# Reading an antibody interface on a Bacteroidota general stress protein

The surface this binder covers is a helical face and its neighbouring loops on a general stress protein from Bacteroidota. The binder is an antibody Fv. All structures and binding outcomes here come from computer models of the complex, not from measurements.

Target, possibly one domain of the protein: MNWIPLTSENQLQEIITGSAEAPVMIFKHSTRCSISSTALSRLERNWNESEMAIKTVYLDLLAYRPVSAQIENLLHVEHQSPQAILIKNGKSIWDGSHYDIQYDAIKKALGK

Starting Fv: VH: QITLKESGPTLVKPTQTLTLTCTVSGFSLTDYAVHWIRQPPGKALEWLGVIDDEGKKYYNAAFMSRLTITKDNSKNQVVLTMNNMDPVDTATYYCARTGEDAFAFAYWGQGTLVTVSS VL: DIQMTQSPSSLSASVGDRVTITCKASQDVDDYLAWYQQKPGKAPKLLIYDASNRATGVPDRFSGSGYGTDFTFTISSLQPEDIATYFCQQTKGLPLTFGQGTKLEIK

Predicted structure:
């Protein structure tokens, strides 16, 4: 997987706007949390790039708390840690936390 | 090095509230979730719930109405409270933690048998 | 909830035998499956995680395979110390659920 780091609120606006052209997934990662590390590892291990041609974006929750707060405000999803959010046409179409973060769930949410 | 240990009463009367404490060592409750799991004699393990590093709680729906999990990060303690105990709740109760990069339980307490009888 | 069904419920084998235990999930769990060993009066011990990965310190004779709903646990050459109950657990989703176990005896 090719992660794009999310480090600013301006970048978040660009990602949301750009989701009109292609779906985007944001993974909110807590770098000290074992649940977050495990969820990320399971997602990376099962990710099939030939089936899933979407932009994947990574947010370090501990380093960029204002960006995390802005995600909740702009996408209207309750904050969770870890959390994956699938964005299409400027809106969240699916989100999951902890054990719900699964490749097959994301694939299903995209209709694939 | 990593240890979990359950403590609390071993005999409880029907309708009473069970309180068990899991004391952890070798890791921080701010970095790892702790799960509660029980095993009735001769039966399968049953997952009860989890409290994560941020203090969020997830419960098995079968127990949700009478189950509470709390923690004190500074005391290295996770507390299970289960109301309205019944003889069918007789089981060995475990606290457990996952391993690195897996949701399987690499670390278990020794367990404590709780008997619910008149 | 995802139900885990093991077979057989008990089994007896000789030292050196190959032992196979199966676990079936009621729903697709991908490879999110663990295997445990439990001896009487002891806490479970993790042997296999994510269907096929041995936990740290677990001997090579223990292995696992499977994907989706059908999983297999194998002991390639049974040793006297392997007397225990073995059970699977799905780790895909909450509530986490366990098989009822297979009691392994050595004749």

H: and L: mark the binder's heavy and light chains, and unprefixed residues belong to the target. Numbering is sequential along each chain, not an antibody scheme. Each variant is compared with the parent sequence, meaning the best design so far.

## 1. H:p.Asp101Leu

H:Asp101 sits in CDR-H3, and its contacts are unknown because the starting Fv cannot be placed reliably on the target. The predicted effect of leucine on binding is an improvement, so the edit is kept. H:Leu101 rests against Ser37 and Ser41, a helical patch that probably accepts a nonpolar side chain more easily than a charge.

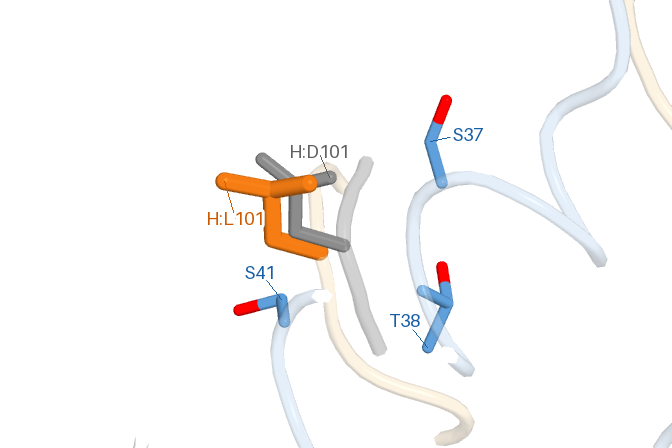
H:p.Asp101Leu, with the old side chain gray, the new one orange and target Ser37, Thr38 and Ser41 blue. Each close-up shows one of several predicted models, with close polar atoms joined by dashes; the text goes by what most predictions agree on, which may be fewer bonds.

## 2. H:p.Lys56Val

In CDR-H2, H:Lys56 hydrogen-bonds to Gln80 in a target loop. The computed change in binding with valine is a decrease, and lysine stays. Valine only grazes His98. It is short and has no side-chain donor, so the missing bond is a plausible cause.

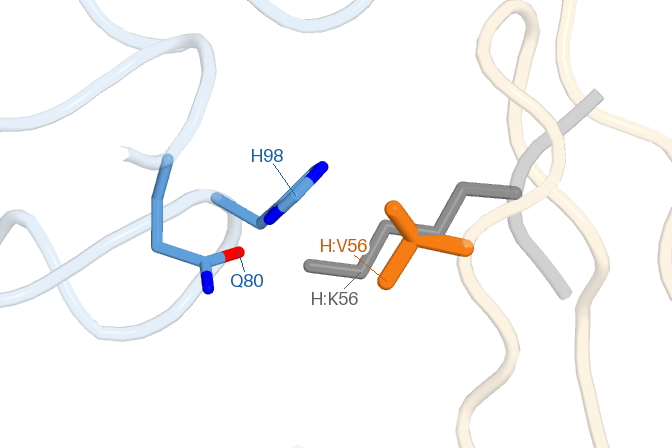
H:p.Lys56Val beside target Gln80 and His98.

## 3. H:p.Asp31Glu and L:p.Leu94Arg

H:Asp31 in CDR-H1 forms a salt bridge with Arg32 and backbone hydrogen bonds with Ser34, while L:Leu94 in CDR-L3 lies against Tyr99. With both edits, the complex is predicted to form about as readily, and neither is kept.

H:Glu31 retains the Ser34 bonds but loses the salt bridge. L:Arg94 still meets Tyr99 and pairs with Asp100. Elsewhere, H:Asp52 gains packing with His98 and H:Glu54 loses its bond to Ser81. Gains and losses may cancel.

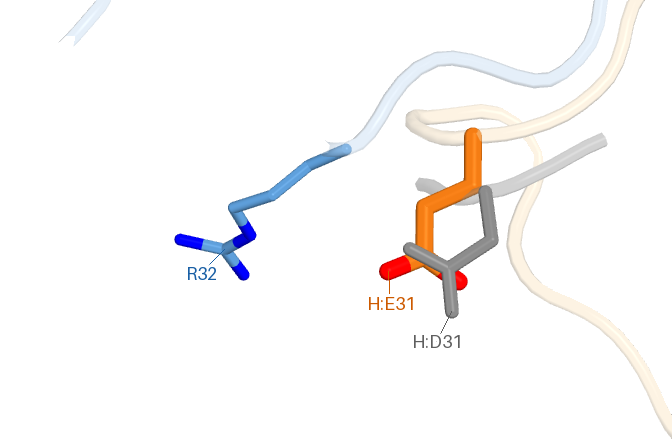
H:p.Asp31Glu beside target Arg32.

## 4. H:p.Leu101Ile and L:p.Tyr32Ile

H:Leu101 touches Ser37 and Ser41. L:Tyr32 in CDR-L1 lies along Arg42 and hydrogen-bonds to its backbone and to Asn46. There is reason to expect that this pair makes binding much weaker, and both edits are dropped. No reliable complex emerges. Either isoleucine could be responsible, one by branching closer to the backbone, the other by removing a ring and hydroxyl.

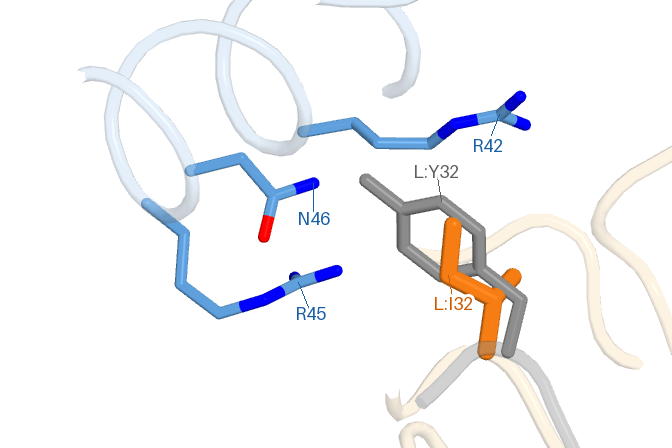
L:p.Tyr32Ile with target Arg42, Arg45 and Asn46.

## 5. H:p.Phe103Asn

H:Phe103 in CDR-H3 nestles among helical Ile35, Thr38 and Arg42 and loop residue Tyr99. Judged against the parent sequence, the modelled effect on binding is a large reduction, so phenylalanine stays. The Fv has no dependable placement, perhaps because a small polar amide cannot fill the ring's space.

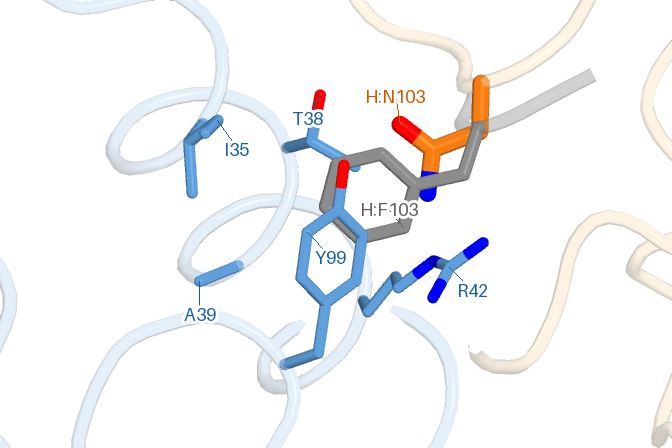
H:p.Phe103Asn among target Ile35, Thr38, Ala39, Arg42 and Tyr99.

## 6. L:p.Asp30Val

L:Asp30 in CDR-L1 sits close to Asp104, which is also negatively charged. Predicted binding increases with valine, and the edit joins the parent sequence. L:Val30 only brushes Asn46 and Asp104, and L:Tyr32 loses its bond to the Arg42 backbone. The benefit therefore seems to come from relieving repulsion.

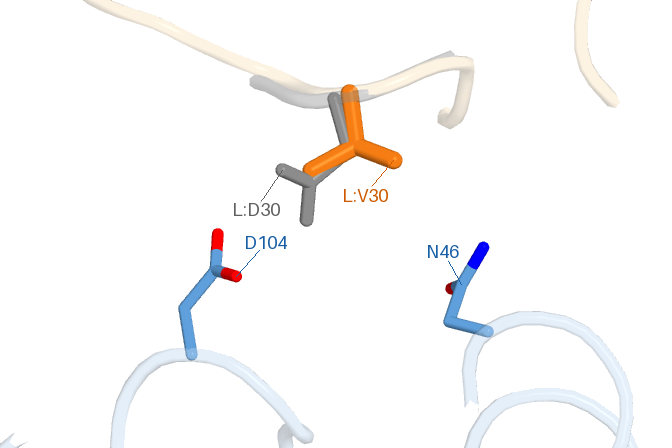
L:p.Asp30Val near target Asn46 and Asp104.

## 7. L:p.Tyr32Leu

L:Tyr32 now rests on Arg42 and hydrogen-bonds to Asn46. If it becomes leucine, the complex is expected to form far less readily, so tyrosine remains. The model is too uncertain to show new contacts. Hydrophobic bulk alone appears insufficient, though the roles of ring and hydroxyl are not separated.

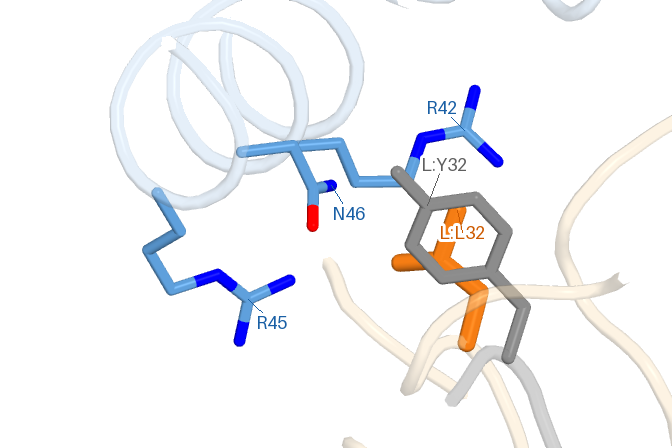
L:p.Tyr32Leu with target Arg42, Arg45 and Asn46.

## 8. H:p.Tyr58Phe

H:Tyr58 in CDR-H2 leans against His98 and hydrogen-bonds to it. There is reason to expect much stronger binding with phenylalanine, which is carried forward.

The ring still meets His98, without the bond. L:Tyr32 gains packing with Asn46, and H:Glu54 loses its bond to Ser81. These contacts do not readily explain so large a gain. Possibly the hydroxyl costs more to strip of water than its bond repays.

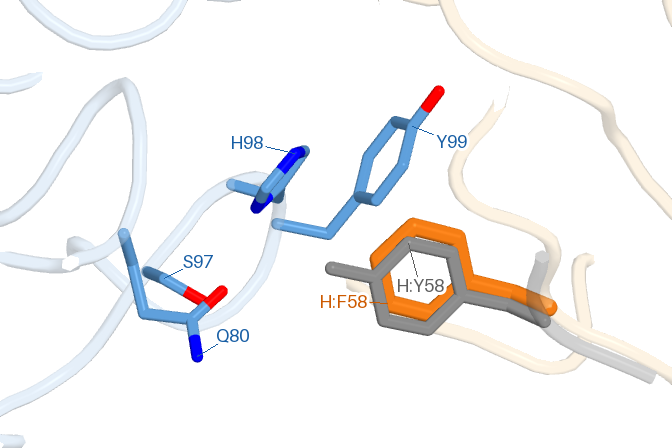
H:p.Tyr58Phe beside target Gln80, Ser97, His98 and Tyr99.

## 9. H:p.Phe103Gln

The H:Phe103 ring contacts Ile35, Thr38, Arg42 and Tyr99. The computed effect of glutamine is a large reduction in binding, and it is discarded.

Glutamine keeps the other partners but misses Ile35. Packing also disappears between H:Leu101 and Ser41 and between L:Tyr32 and Asn46. New hydrogen bonds (H:Glu54 to Ser81, L:Thr91 to Arg42) and H:Asp31 packing against Arg32 apparently cannot replace the ring's nonpolar fit.

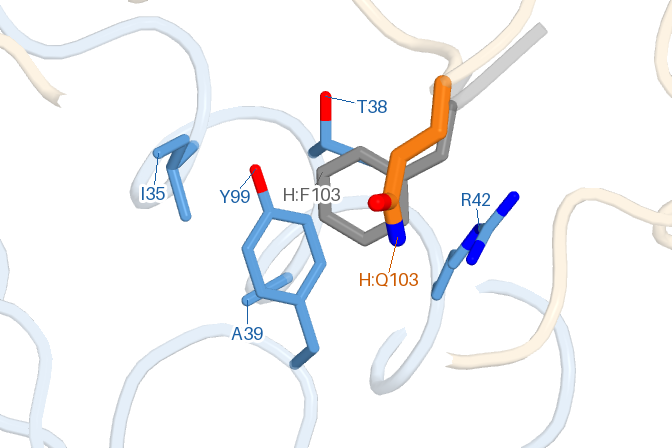
H:p.Phe103Gln among target Ile35, Thr38, Ala39, Arg42 and Tyr99.

## 10. H:p.Leu101Lys

H:Leu101 covers Ser37 and Ser41. The predicted change in binding with lysine is a decrease, so leucine stays. Lysine makes only glancing contact with Thr38 and Ser41. Both charges now rank below leucine, suggesting that this patch prefers neutral packing.

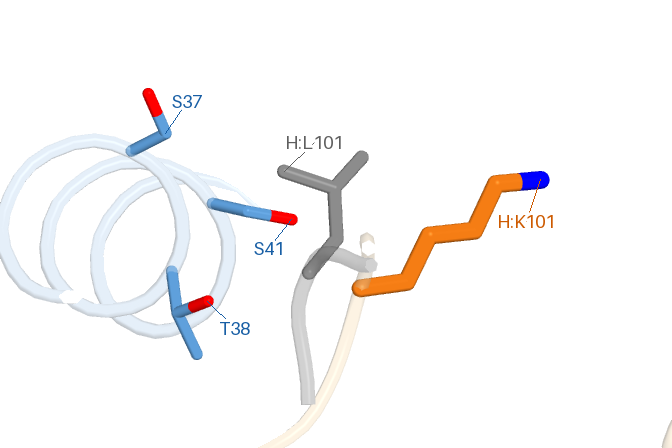
H:p.Leu101Lys with target Ser37, Thr38 and Ser41.

## 11. H:p.Phe103Thr

H:Phe103 spans from Ile35, Thr38 and Arg42 across to Tyr99. If threonine takes its place, the complex is predicted to form far less readily, and the parent sequence stands.

Threonine touches Thr38 and Arg42, hydrogen-bonding to the latter, but reaches neither Ile35 nor Tyr99. H:Glu54 regains its Ser81 bond, while H:Leu101 loses packing with Ser41 and L:Tyr32 with Asn46. Again, extra polar bonds seem a poor trade for the ring.

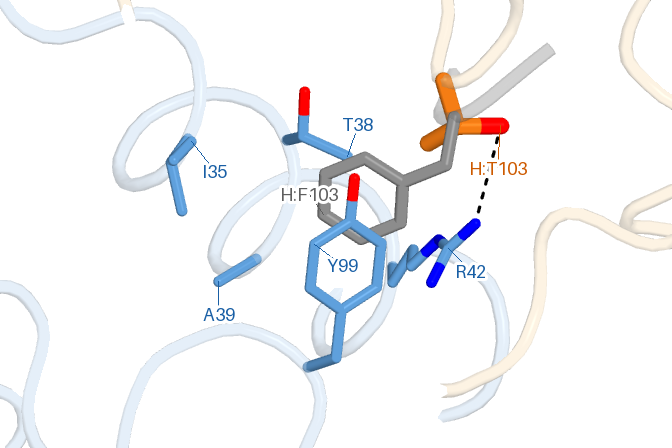
H:p.Phe103Thr among target Ile35, Thr38, Ala39, Arg42 and Tyr99.

## 12. L:p.Asp50Ser

L:Asp50 in CDR-L2 sits against helical Arg45 and forms a salt bridge with it. Serine is expected to make binding much weaker and is not kept. It scarcely reaches Arg45, and H:Leu101 loses its packing with Ser37 and Ser41. The charge pair may help seat the Fv along the helix.

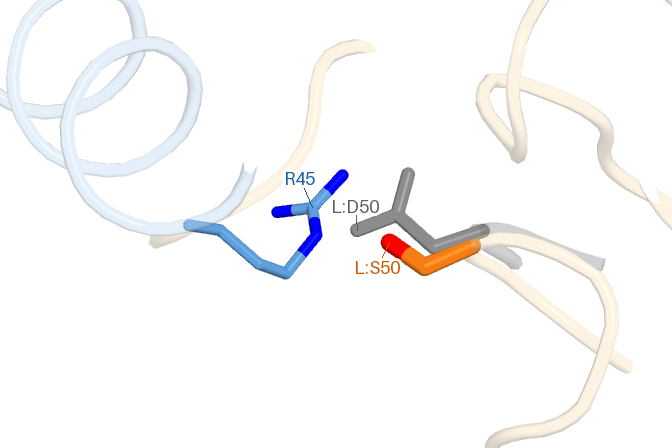
L:p.Asp50Ser beside target Arg45.

## 13. L:p.Asp31Phe

L:Asp31 in CDR-L1 also forms a salt bridge with Arg45. The modelled effect of phenylalanine on binding is a large reduction, so aspartate remains. No trustworthy arrangement of the complex results. Lost charge pairing is a likely cause, although the added bulk could contribute.

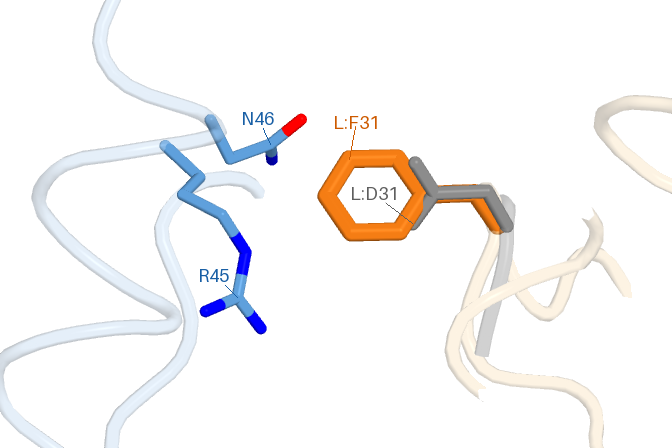
L:p.Asp31Phe near target Arg45 and Asn46.

## 14. H:p.Asp31Glu and L:p.Leu96Phe

H:Asp31 has its Arg32 salt bridge and a backbone bond with Ser34, while L:Leu96 in CDR-L3 makes no consistent target contact. Computed binding increases for the pair, and both edits are kept.

H:Glu31 trades the salt bridge for packing against Arg32 and retains the backbone bond. L:Phe96 reaches Tyr99. H:Asp52 gains packing with His98, while L:Tyr32 loses it with Asn46. The new aromatic contact is an appealing explanation, but neither edit is tested alone.

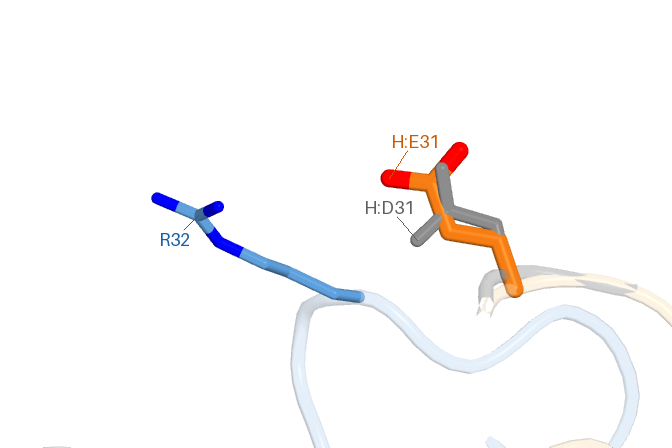
H:p.Asp31Glu beside target Arg32.

## 15. H:p.Phe58Tyr

H:Phe58 now lies against both His98 and Tyr99. If it reverts to tyrosine, the complex is predicted to form less readily, so phenylalanine stays. Tyrosine keeps both contacts and restores the His98 hydrogen bond, but H:Asp52 loses its packing there. As in variant 8, the hydroxyl appears to be a net cost.

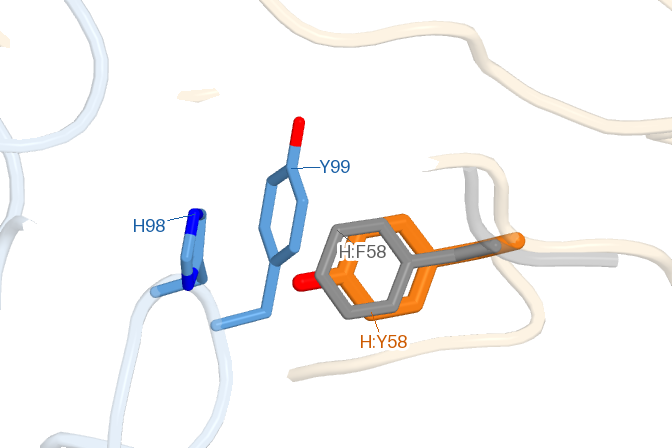
H:p.Phe58Tyr with target His98 and Tyr99.

## 16. H:p.Ala33Pro and H:p.Lys56Val

H:Ala33 in CDR-H1 touches Ile35, and H:Lys56 hydrogen-bonds to Gln80. There is reason to expect weaker binding from these edits together, and neither is kept.

Proline still meets Ile35, whereas valine has no lasting contact. H:Glu31 gains a backbone bond to Ser34 but loses packing with Arg32, as H:Asp52 does with His98. Given variant 2, valine could account for the decline, leaving proline's effect unknown.

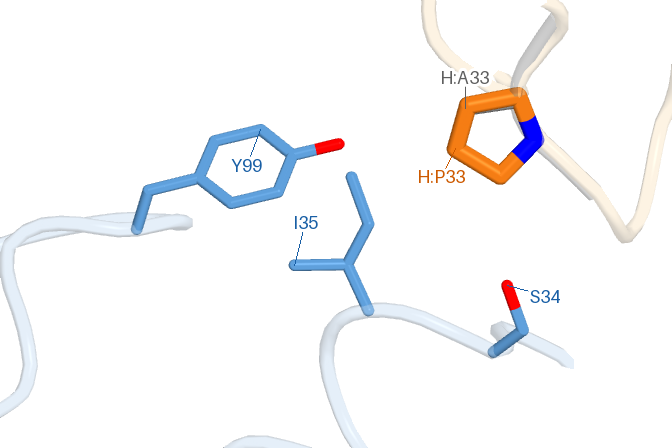
H:p.Ala33Pro near target Ser34, Ile35 and Tyr99.

## The highest-ranked design

Variant 14 is the best overall, with far better predicted binding than the start and a confidently modelled interface. It carries H:p.Asp31Glu, H:p.Tyr58Phe, H:p.Asp101Leu, L:p.Asp30Val and L:p.Leu96Phe.

Its sequence: VH: QITLKESGPTLVKPTQTLTLTCTVSGFSLTEYAVHWIRQPPGKALEWLGVIDDEGKKFYNAAFMSRLTITKDNSKNQVVLTMNNMDPVDTATYYCARTGELAFAFAYWGQGTLVTVSS VL: DIQMTQSPSSLSASVGDRVTITCKASQDVVDYLAWYQQKPGKAPKLLIYDASNRATGVPDRFSGSGYGTDFTFTISSLQPEDIATYFCQQTKGLPFTFGQGTKLEIK

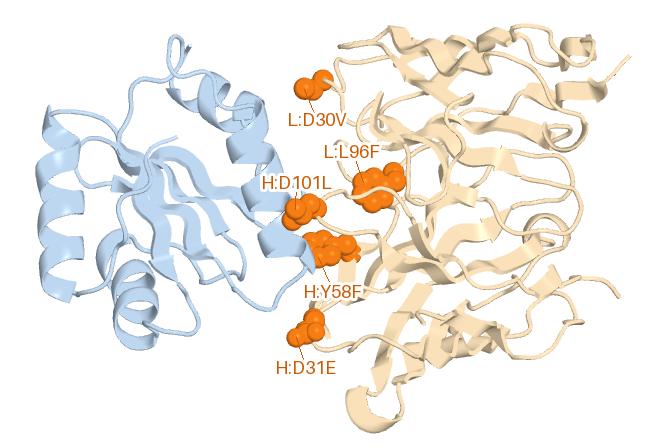
The whole final complex, with the target pale blue, the binder pale orange and side chains that differ from the start as orange spheres.

## What this target wants from a binder

Along the helix, the predictions favor a large nonpolar ring at H:103, reaching from Ile35 to Tyr99, and leucine at H:101 over Ser37 and Ser41. They also favor tyrosine at L:32 against Arg42 and Asn46, with acidic side chains at L:31 and L:50 for Arg45.

At the loops, they favor phenylalanine at H:58 beside His98 and lysine at H:56 for its bond to Gln80. H:Glu31 and L:Phe96 are supported only as a pair.

The models argue against smaller polar residues at H:103, charge at H:101, an aliphatic replacement at L:32, removing either partner of Arg45, and an acid at L:30 facing Asp104. An extra hydrogen bond is no guarantee of better predicted binding here: at both H:58 and H:103, the plain phenyl ring ranks above an alternative that makes one.